Mutating a nanobody against an S4 domain protein

The target was an RNA-binding S4 domain-containing protein from Betaproteobacteria.

Target sequence: MSADADRIRLDKWLWAARFFKTRSLASQAIDLGRIRIEGERIKPAREARVGDLLDVQVGDQRLQVVIRALSTQRGPASVARELYLETAESIARRKRRNEQRAAEPVQSIKGRPTKRDRRELGKIFRG

Starting nanobody sequence: QVQLQESGGGLVQAGGSLRLSCAASGNISSFLRMGWYRQAPGKEREFVAAILRSGETYYADSVKGRFTISRDNAKNTVYLQMNSLKPEDTAVYYCASGSRRYWGQGTQVTVSS

Modelled complex:
């Protein structure tokens, strides 16, 4: 919407899209190699562009999204979901993982994400 | 290195159709995505459509339902079928790959009212 939306750093876009709670956390994820564009590691100054294919690692989840729109502002979850489209491959991967976890015995599963963690990711993916 | 060459542009009446082609000198199946972009006079280049290696396609809201991106790996070519063309689709259309590292020279599309 604003003129700033044409040239926005990827760390700010990741924060605006609600993948990370703060811009600093998004920048840190970039530095750690948890964010890739078209499979390639990026520098923190890389700008977000509509049409970019992103790999985003959040916790033990890995998402692949196409940037649909740019924003300099962090709105509610419904607005944030409009900034990207998750690829069908990414959705299928999450579905298979959920099916595998549902088939596992509860006693043998250690270190599973808490309900809090799943709720945060659910806000990102549900739309 | 990869060289991209667009073709198929031209002058067309509103409501008409055109099919653009993007021939590549390199192996397009090695890129995670290929895309079409366009630039109208005095404006920035904007995203039009993309096709992923998986075959999944994505479109700008302004062209969704009217344009179709596809590819033929045997011919090493990406296509953009443009239907129901509008005067606002007038632009130079570019094919791009490799995180927009490789661009073609562009092909002019002009839609008259």
């Amino acid at each position: 919407m604003s003129a700033d939306a044409d040239r926005i750093r990827l760390d700010k876009w990741l924060w605006a899209a609600r993948f990370f709670k703060t811009r600093s956390l998004a920048s840190q994820a970039i530095d750690l190699g948890r964010i890739r564009i078209e499979g390639e590691r990026i520098k923190p100054a890389r700008e977000a562009r509509v049409g970019d294919l992103l790999d985003v690692q959040v916790g033990d989840q890995r998402l692949q999204v196409v940037i649909r729109a740019l924003s300099t502002q962090r709105g509610p979850a419904s607005v944030a979901r409009e900034l990207y489209l998750e690829t069908a491959e990414s959705i299928a991967r999450r579905k298979r993982r959920n099916e595998q976890r549902a088939a596992e015995p509860v006693q043998s599963i250690k270190g599973r994400p808490t309900k809090r963690d799943r709720r945060e990711l659910g806000k990102i993916f549900r739309g | 290195q990869v060289q991209l060459q667009e073709s198929g542009g031209g002058l067309v009446q509103a409501g008409g159709s055109l099919r653009l082609s993007c021939a590549a000198s390199g192996n397009i199946s090695s890129f995670l995505r290929m895309g079409w972009y366009r630039q109208a006079p005095g404006k920035e280049r904007e995203f039009v459509a993309a096709i992923l290696r998986s075959g999944e396609t994505y479109y700008a809201d302004s062209v969704k339902g009217r344009f179709t991106i596809s590819r033929d790996n045997a011919k090493n070519t990406v296509y953009l079928q443009m239907n129901s063309l509008k005067p606002e689709d007038t632009a130079v259309y570019y094919c791009a790959s490799g995180s927009r590292r490789y661009w073609g020279q562009g092909t002019q599309v002009t839609v008259s009212s």

All structures and shifts in binding came from computation, and none from experiment.

1. The first round introduced p.Leu52Tyr in the nanobody's CDR2 and was predicted to be very damaging. Leucine had rested against target Leu53 and Thr87, whereas the tyrosine variant could not be placed reliably. A bulky, rigid ring may have fitted that spot poorly. The starting design remained the running best.

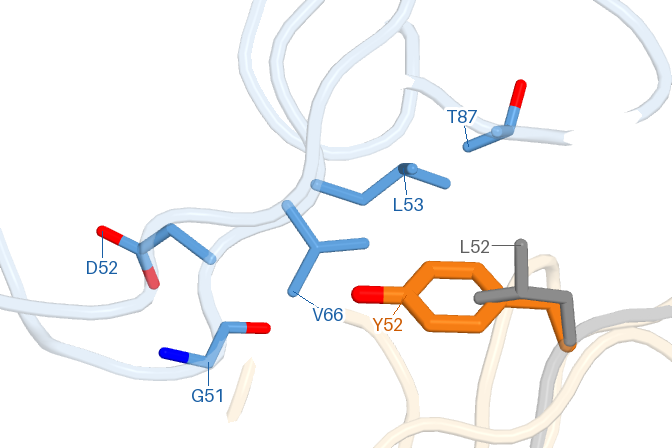
The p.Leu52Tyr variant is overlaid on the earlier pose near target Leu53 and Thr87, with the old side chain gray, the new one orange and target residues blue. Only one of the repeated predictions is pictured each time, with dashes for its possible hydrogen bonds; the text goes by what most predictions agree on, which may be fewer bonds.

2. Together, p.Leu32Tyr and p.Arg33Glu in CDR1, p.Glu56Leu in CDR2 and p.Arg100Gln in CDR3 were predicted to be very damaging. Binder Leu32 and Arg33 had engaged target Glu38, binder Glu56 had hydrogen-bonded to the backbone of target Ala88, and binder Arg100 had lain against the like-charged target Arg49. No dependable complex emerged. Reversing the charge of Arg33 could have turned its salt bridge into repulsion, although no mutation was isolated.

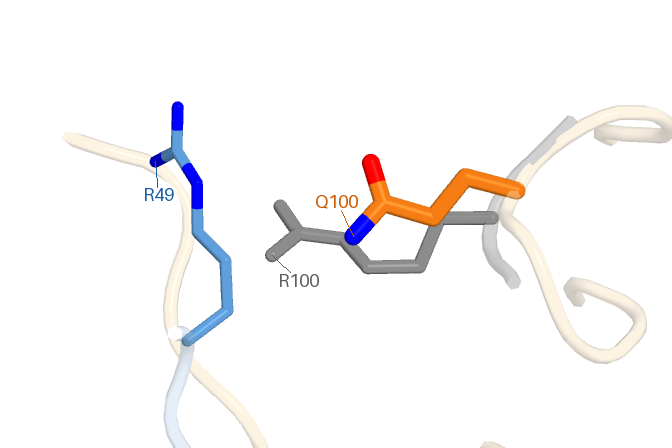
The p.Arg100Gln mutation is shown near target Arg49, with the variant overlaid on the earlier pose.

3. With p.Tyr58Trp in CDR2, the nanobody was predicted to bind worse. Tyrosine had covered a largely nonpolar patch made of target Val66, Leu85 and Thr87. The variant's placement was uncertain, so crowding by tryptophan's larger double ring was only a possible explanation.

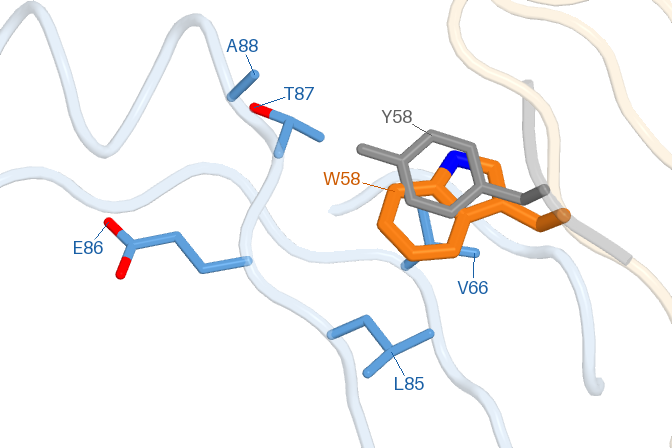
The p.Tyr58Trp mutation is shown with target Val66, Leu85 and Thr87.

4. At the same position, p.Tyr58Phe was predicted to be highly advantageous. Phenylalanine touched target Val66, Leu85 and Thr87, just as tyrosine had. The side chains differ only by a hydroxyl, so the gain plausibly came from no longer burying a polar group against a greasy surface. This variant became the running best.

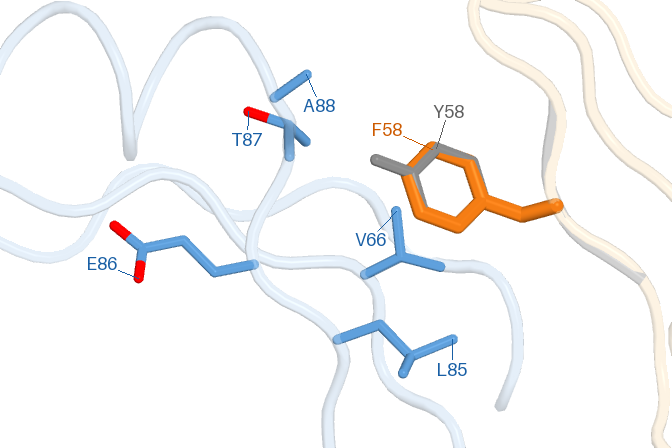
The p.Tyr58Phe mutation appears beside target Val66, Leu85 and Thr87.

5. Added to the Phe58 design, p.Leu52Lys was predicted to be severely damaging. Leucine had contacted target Leu53 and Thr87, but the lysine variant yielded no trustworthy binding arrangement. A charged group is costly to withdraw from water, which may have made lysine a poor substitute.

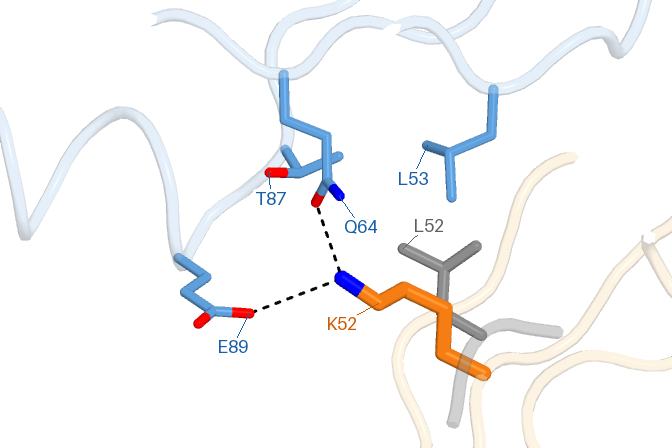
The p.Leu52Lys mutation is shown with target Leu53, Gln64, Thr87 and Glu89.

6. The p.Leu52Thr variant was predicted to bind far worse. Threonine made no lasting contact, probably being too short to reach target Leu53 and Thr87 as leucine had. Elsewhere, binder Leu32 lost its contact with target Glu38, and a new salt bridge from binder Arg100 to target Asp52 did not rescue the design.

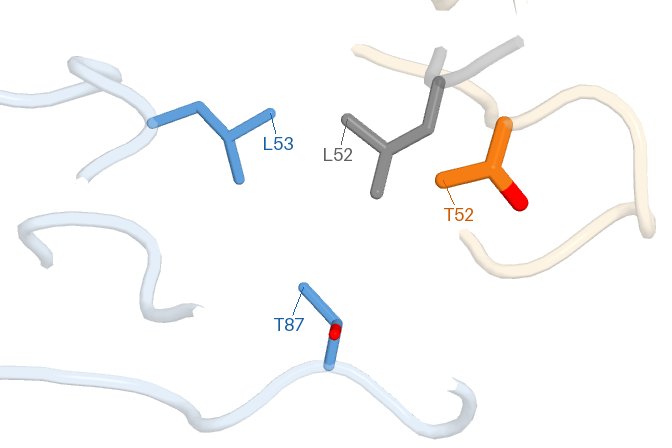
The p.Leu52Thr mutation appears with target Leu53 and Thr87.

7. This round combined p.Arg33Lys, p.Leu52Tyr, p.Glu56Tyr and, in CDR3, p.Ser97Arg, and was predicted to be very damaging. In a shifted pose, binder Lys33 preserved the salt bridge to target Glu38, while binder Tyr52 met target Leu53 and the Gly51 backbone. Binder Tyr56 only grazed target Val66 and Leu85, giving up the hydrogen bond to target Ala88, and position 97 still had no stable contact. Binder positions 52, 56 and 58 all left target Thr87, suggesting that CDR2 had been unseated.

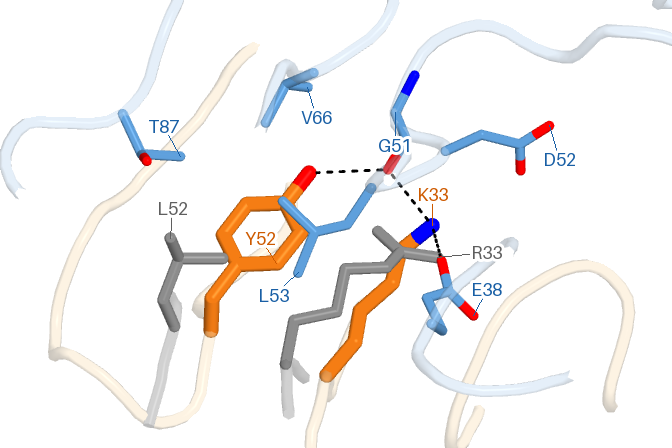
The p.Arg33Lys and p.Leu52Tyr mutations are shown with target Glu38, Gly51, Leu53 and Thr87.

8. With p.Arg33Pro, the nanobody was predicted to bind far worse. Arginine had supplied a salt bridge to target Glu38 and a hydrogen bond to the backbone of target Gly51. Proline's side chain can make neither, and its ring may also have distorted CDR1. No reliable complex was obtained.

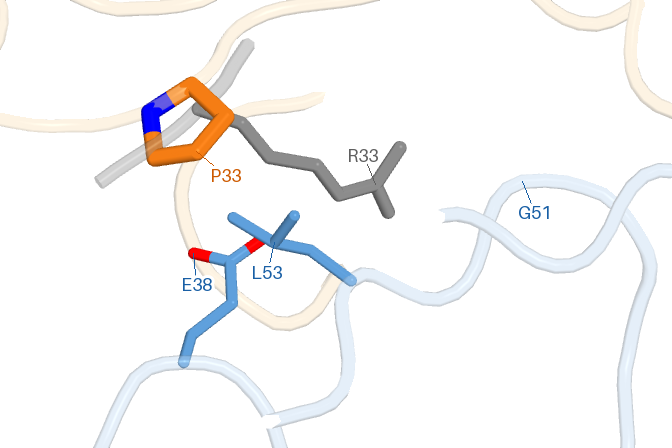
The p.Arg33Pro mutation appears with target Glu38, Gly51 and Leu53.

9. In CDR3, p.Ser99Ala was predicted to be advantageous. Alanine retained serine's packing and backbone hydrogen bond with target Glu38 and added a backbone hydrogen bond to target Arg46. Binder Arg100 gained a salt bridge to target Asp52 and a hydrogen bond to the backbone of target Glu47, although it also approached the positive Arg46. Removing the hydroxyl may have let the loop settle closer. Ala99 joined Phe58 in the running best.

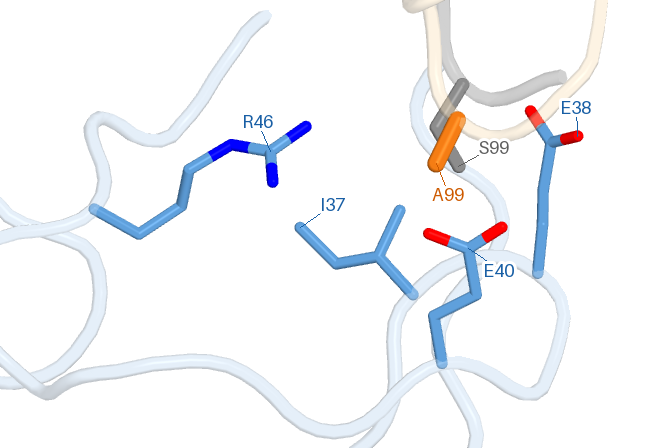
The p.Ser99Ala mutation is shown with target Ile37, Glu38, Glu40 and Arg46.

10. The next mutation, p.Phe58Gly, was predicted to be severely damaging. Glycine kept none of the ring's contacts with target Val66, Leu85 and Thr87, and the nanobody adopted a different pose. This suggested that the ring had helped anchor the whole binder.

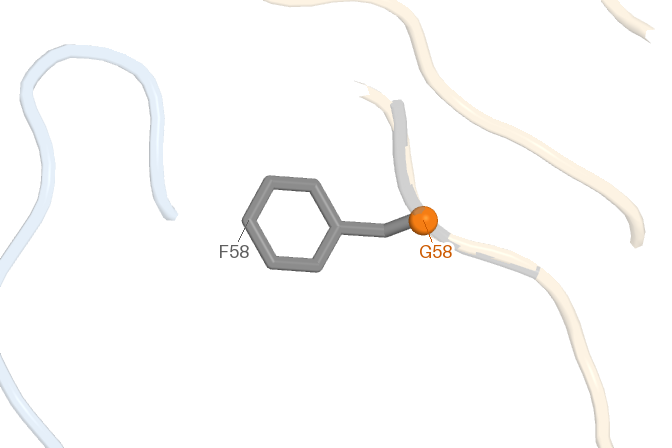
The p.Phe58Gly mutation is shown with the old binder overlaid on the new pose.

11. The CDR1 variant p.Leu32Asn was predicted to bind worse. Leucine had leaned on target Glu38, whereas the polar asparagine found no stable partner. CDR3 also lost hydrogen bonds to target Arg46 and Glu47, so nonpolar packing at binder position 32 may have helped position that loop too.

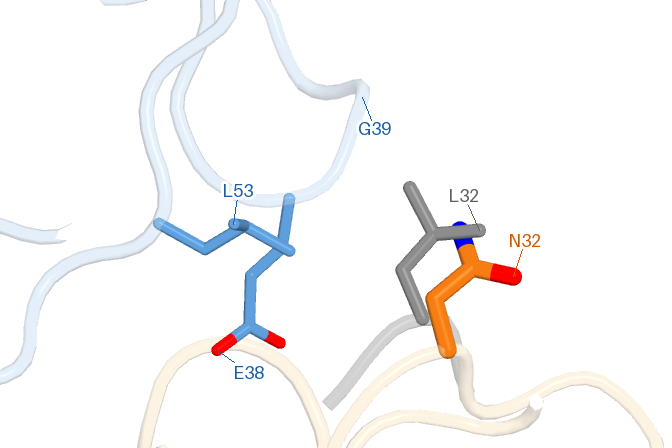
The p.Leu32Asn mutation appears with target Glu38, Gly39 and Leu53.

12. One position along, p.Arg33Asn was predicted to be damaging. The short, neutral asparagine only brushed target Glu38 and Leu53, losing arginine's salt bridge and its hydrogen bond to target Gly51. Binder Leu32 also came away from target Glu38, and binder Ala99 from target Arg46. Position 33 appeared to need both reach and positive charge.

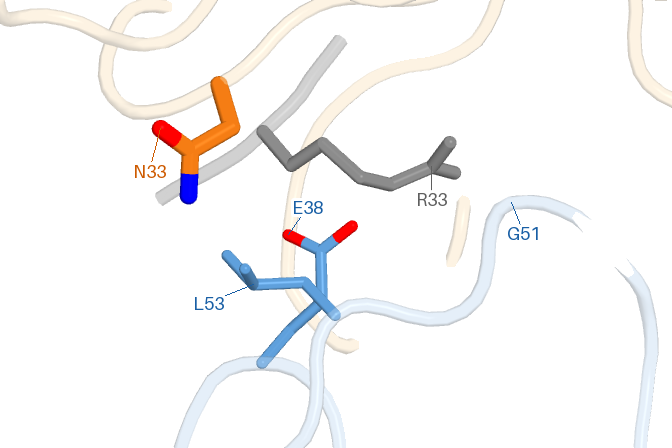
The p.Arg33Asn mutation is shown with target Glu38, Gly51 and Leu53.

13. A variant carrying p.Phe31Leu, p.Phe58Ile, p.Ala99Ser and p.Arg101Ser was predicted to bind far worse. Binder Ile58 reached target Val66 and Leu85 but no longer Thr87. In CDR3, Ser99 lacked alanine's backbone hydrogen bonds, and Ser101 lacked arginine's salt bridge to target Glu40. Position 31 in CDR1 had no persistent contact either way. The pose shifted and CDR1 lost packing, although binder Arg53 gained a salt bridge to target Glu89. No single mutation could be blamed.

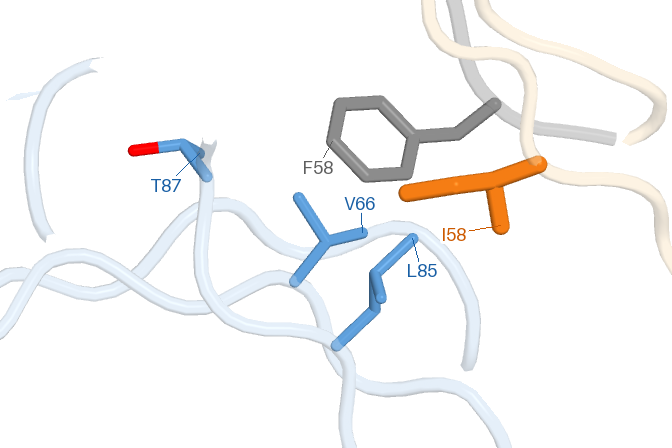
The p.Phe58Ile mutation appears with target Val66, Leu85 and Thr87.

14. Combining p.Leu32Lys, p.Arg33Leu, p.Ala99Ser and p.Arg101Ser was predicted to be very damaging. Binder positions 32, 33 and 99 had all contacted target Glu38, and binder Arg101 had paired with target Glu40. The variant could not be positioned with confidence. Removing both salt-bridging arginines was a plausible cause, but could not be separated from the other changes.

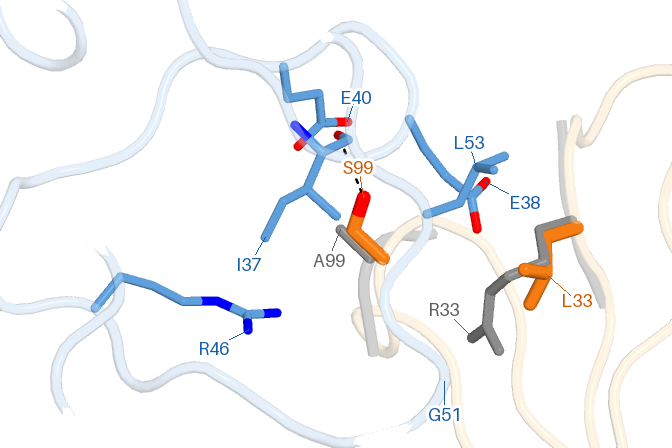
The p.Ala99Ser and p.Arg33Leu mutations are shown with target Glu38, Arg46, Gly51 and Leu53.

15. A variant carrying p.Phe31Ile, p.Leu32Ile, p.Arg33Lys and p.Arg101Lys was predicted to bind better. Binder Ile31, like phenylalanine, had no stable contact, and binder Ile32 still rested on target Glu38. Binder Lys33 kept arginine's interactions with target Glu38, Gly51 and Leu53, while binder Lys101 kept the salt bridge to target Glu40. Each swap conserved nonpolar character or charge, but the unchanged contacts did not explain the gain. All four mutations entered the running best as a group.

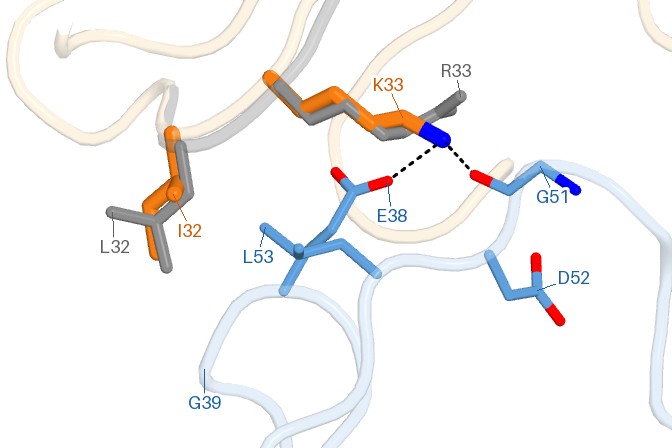
The p.Arg33Lys and p.Leu32Ile mutations are shown with target Glu38, Gly51 and Leu53.

16. In CDR2, p.Leu52Gln was predicted to be severely damaging. Glutamine still touched target Leu53 but lost leucine's contact with target Thr87. Its polar amide probably suited this site less well than a branched hydrocarbon, and Leu52 was retained.

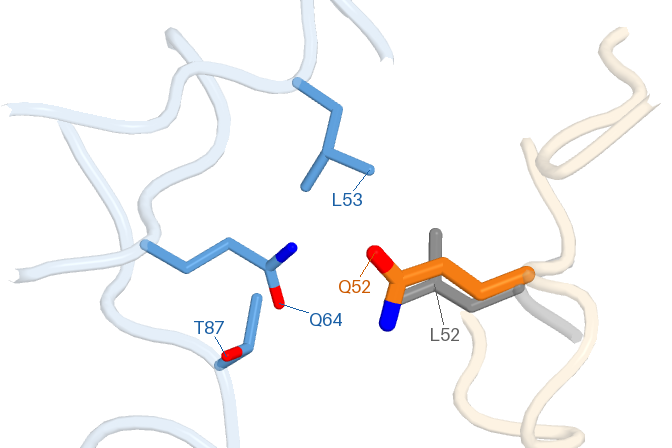
The p.Leu52Gln mutation appears with target Leu53, Gln64 and Thr87.

The best design overall came from round 15 and carried p.Phe31Ile, p.Leu32Ile, p.Arg33Lys, p.Tyr58Phe, p.Ser99Ala and p.Arg101Lys. It was predicted to bind far better than the starting nanobody, with a confidently modelled interface.

Final sequence: QVQLQESGGGLVQAGGSLRLSCAASGNISSIIKMGWYRQAPGKEREFVAAILRSGETFYADSVKGRFTISRDNAKNTVYLQMNSLKPEDTAVYYCASGARKYWGQGTQVTVSS

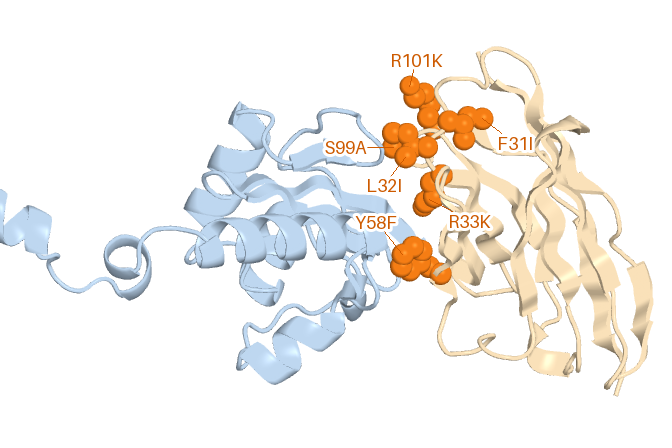
The whole final complex is shown with the target pale blue, the binder pale orange and the side chains that differ from the start as orange spheres.

In CDR2, the predictions favored closely fitted nonpolar side chains: phenylalanine at 58 against target Val66, Leu85 and Thr87, and leucine at 52 against target Leu53 and Thr87. They also favored long, positive side chains at binder positions 33 and 101, facing target Glu38 and Glu40, although 101 was never changed alone. Around target Glu38, they preferred leucine or isoleucine at binder position 32 and alanine at 99, where the backbone made the hydrogen bonds. They argued against tryptophan or glycine at 58, against polar, charged or aromatic replacements at 52, against asparagine at 32, and against removing the positive charge at 33.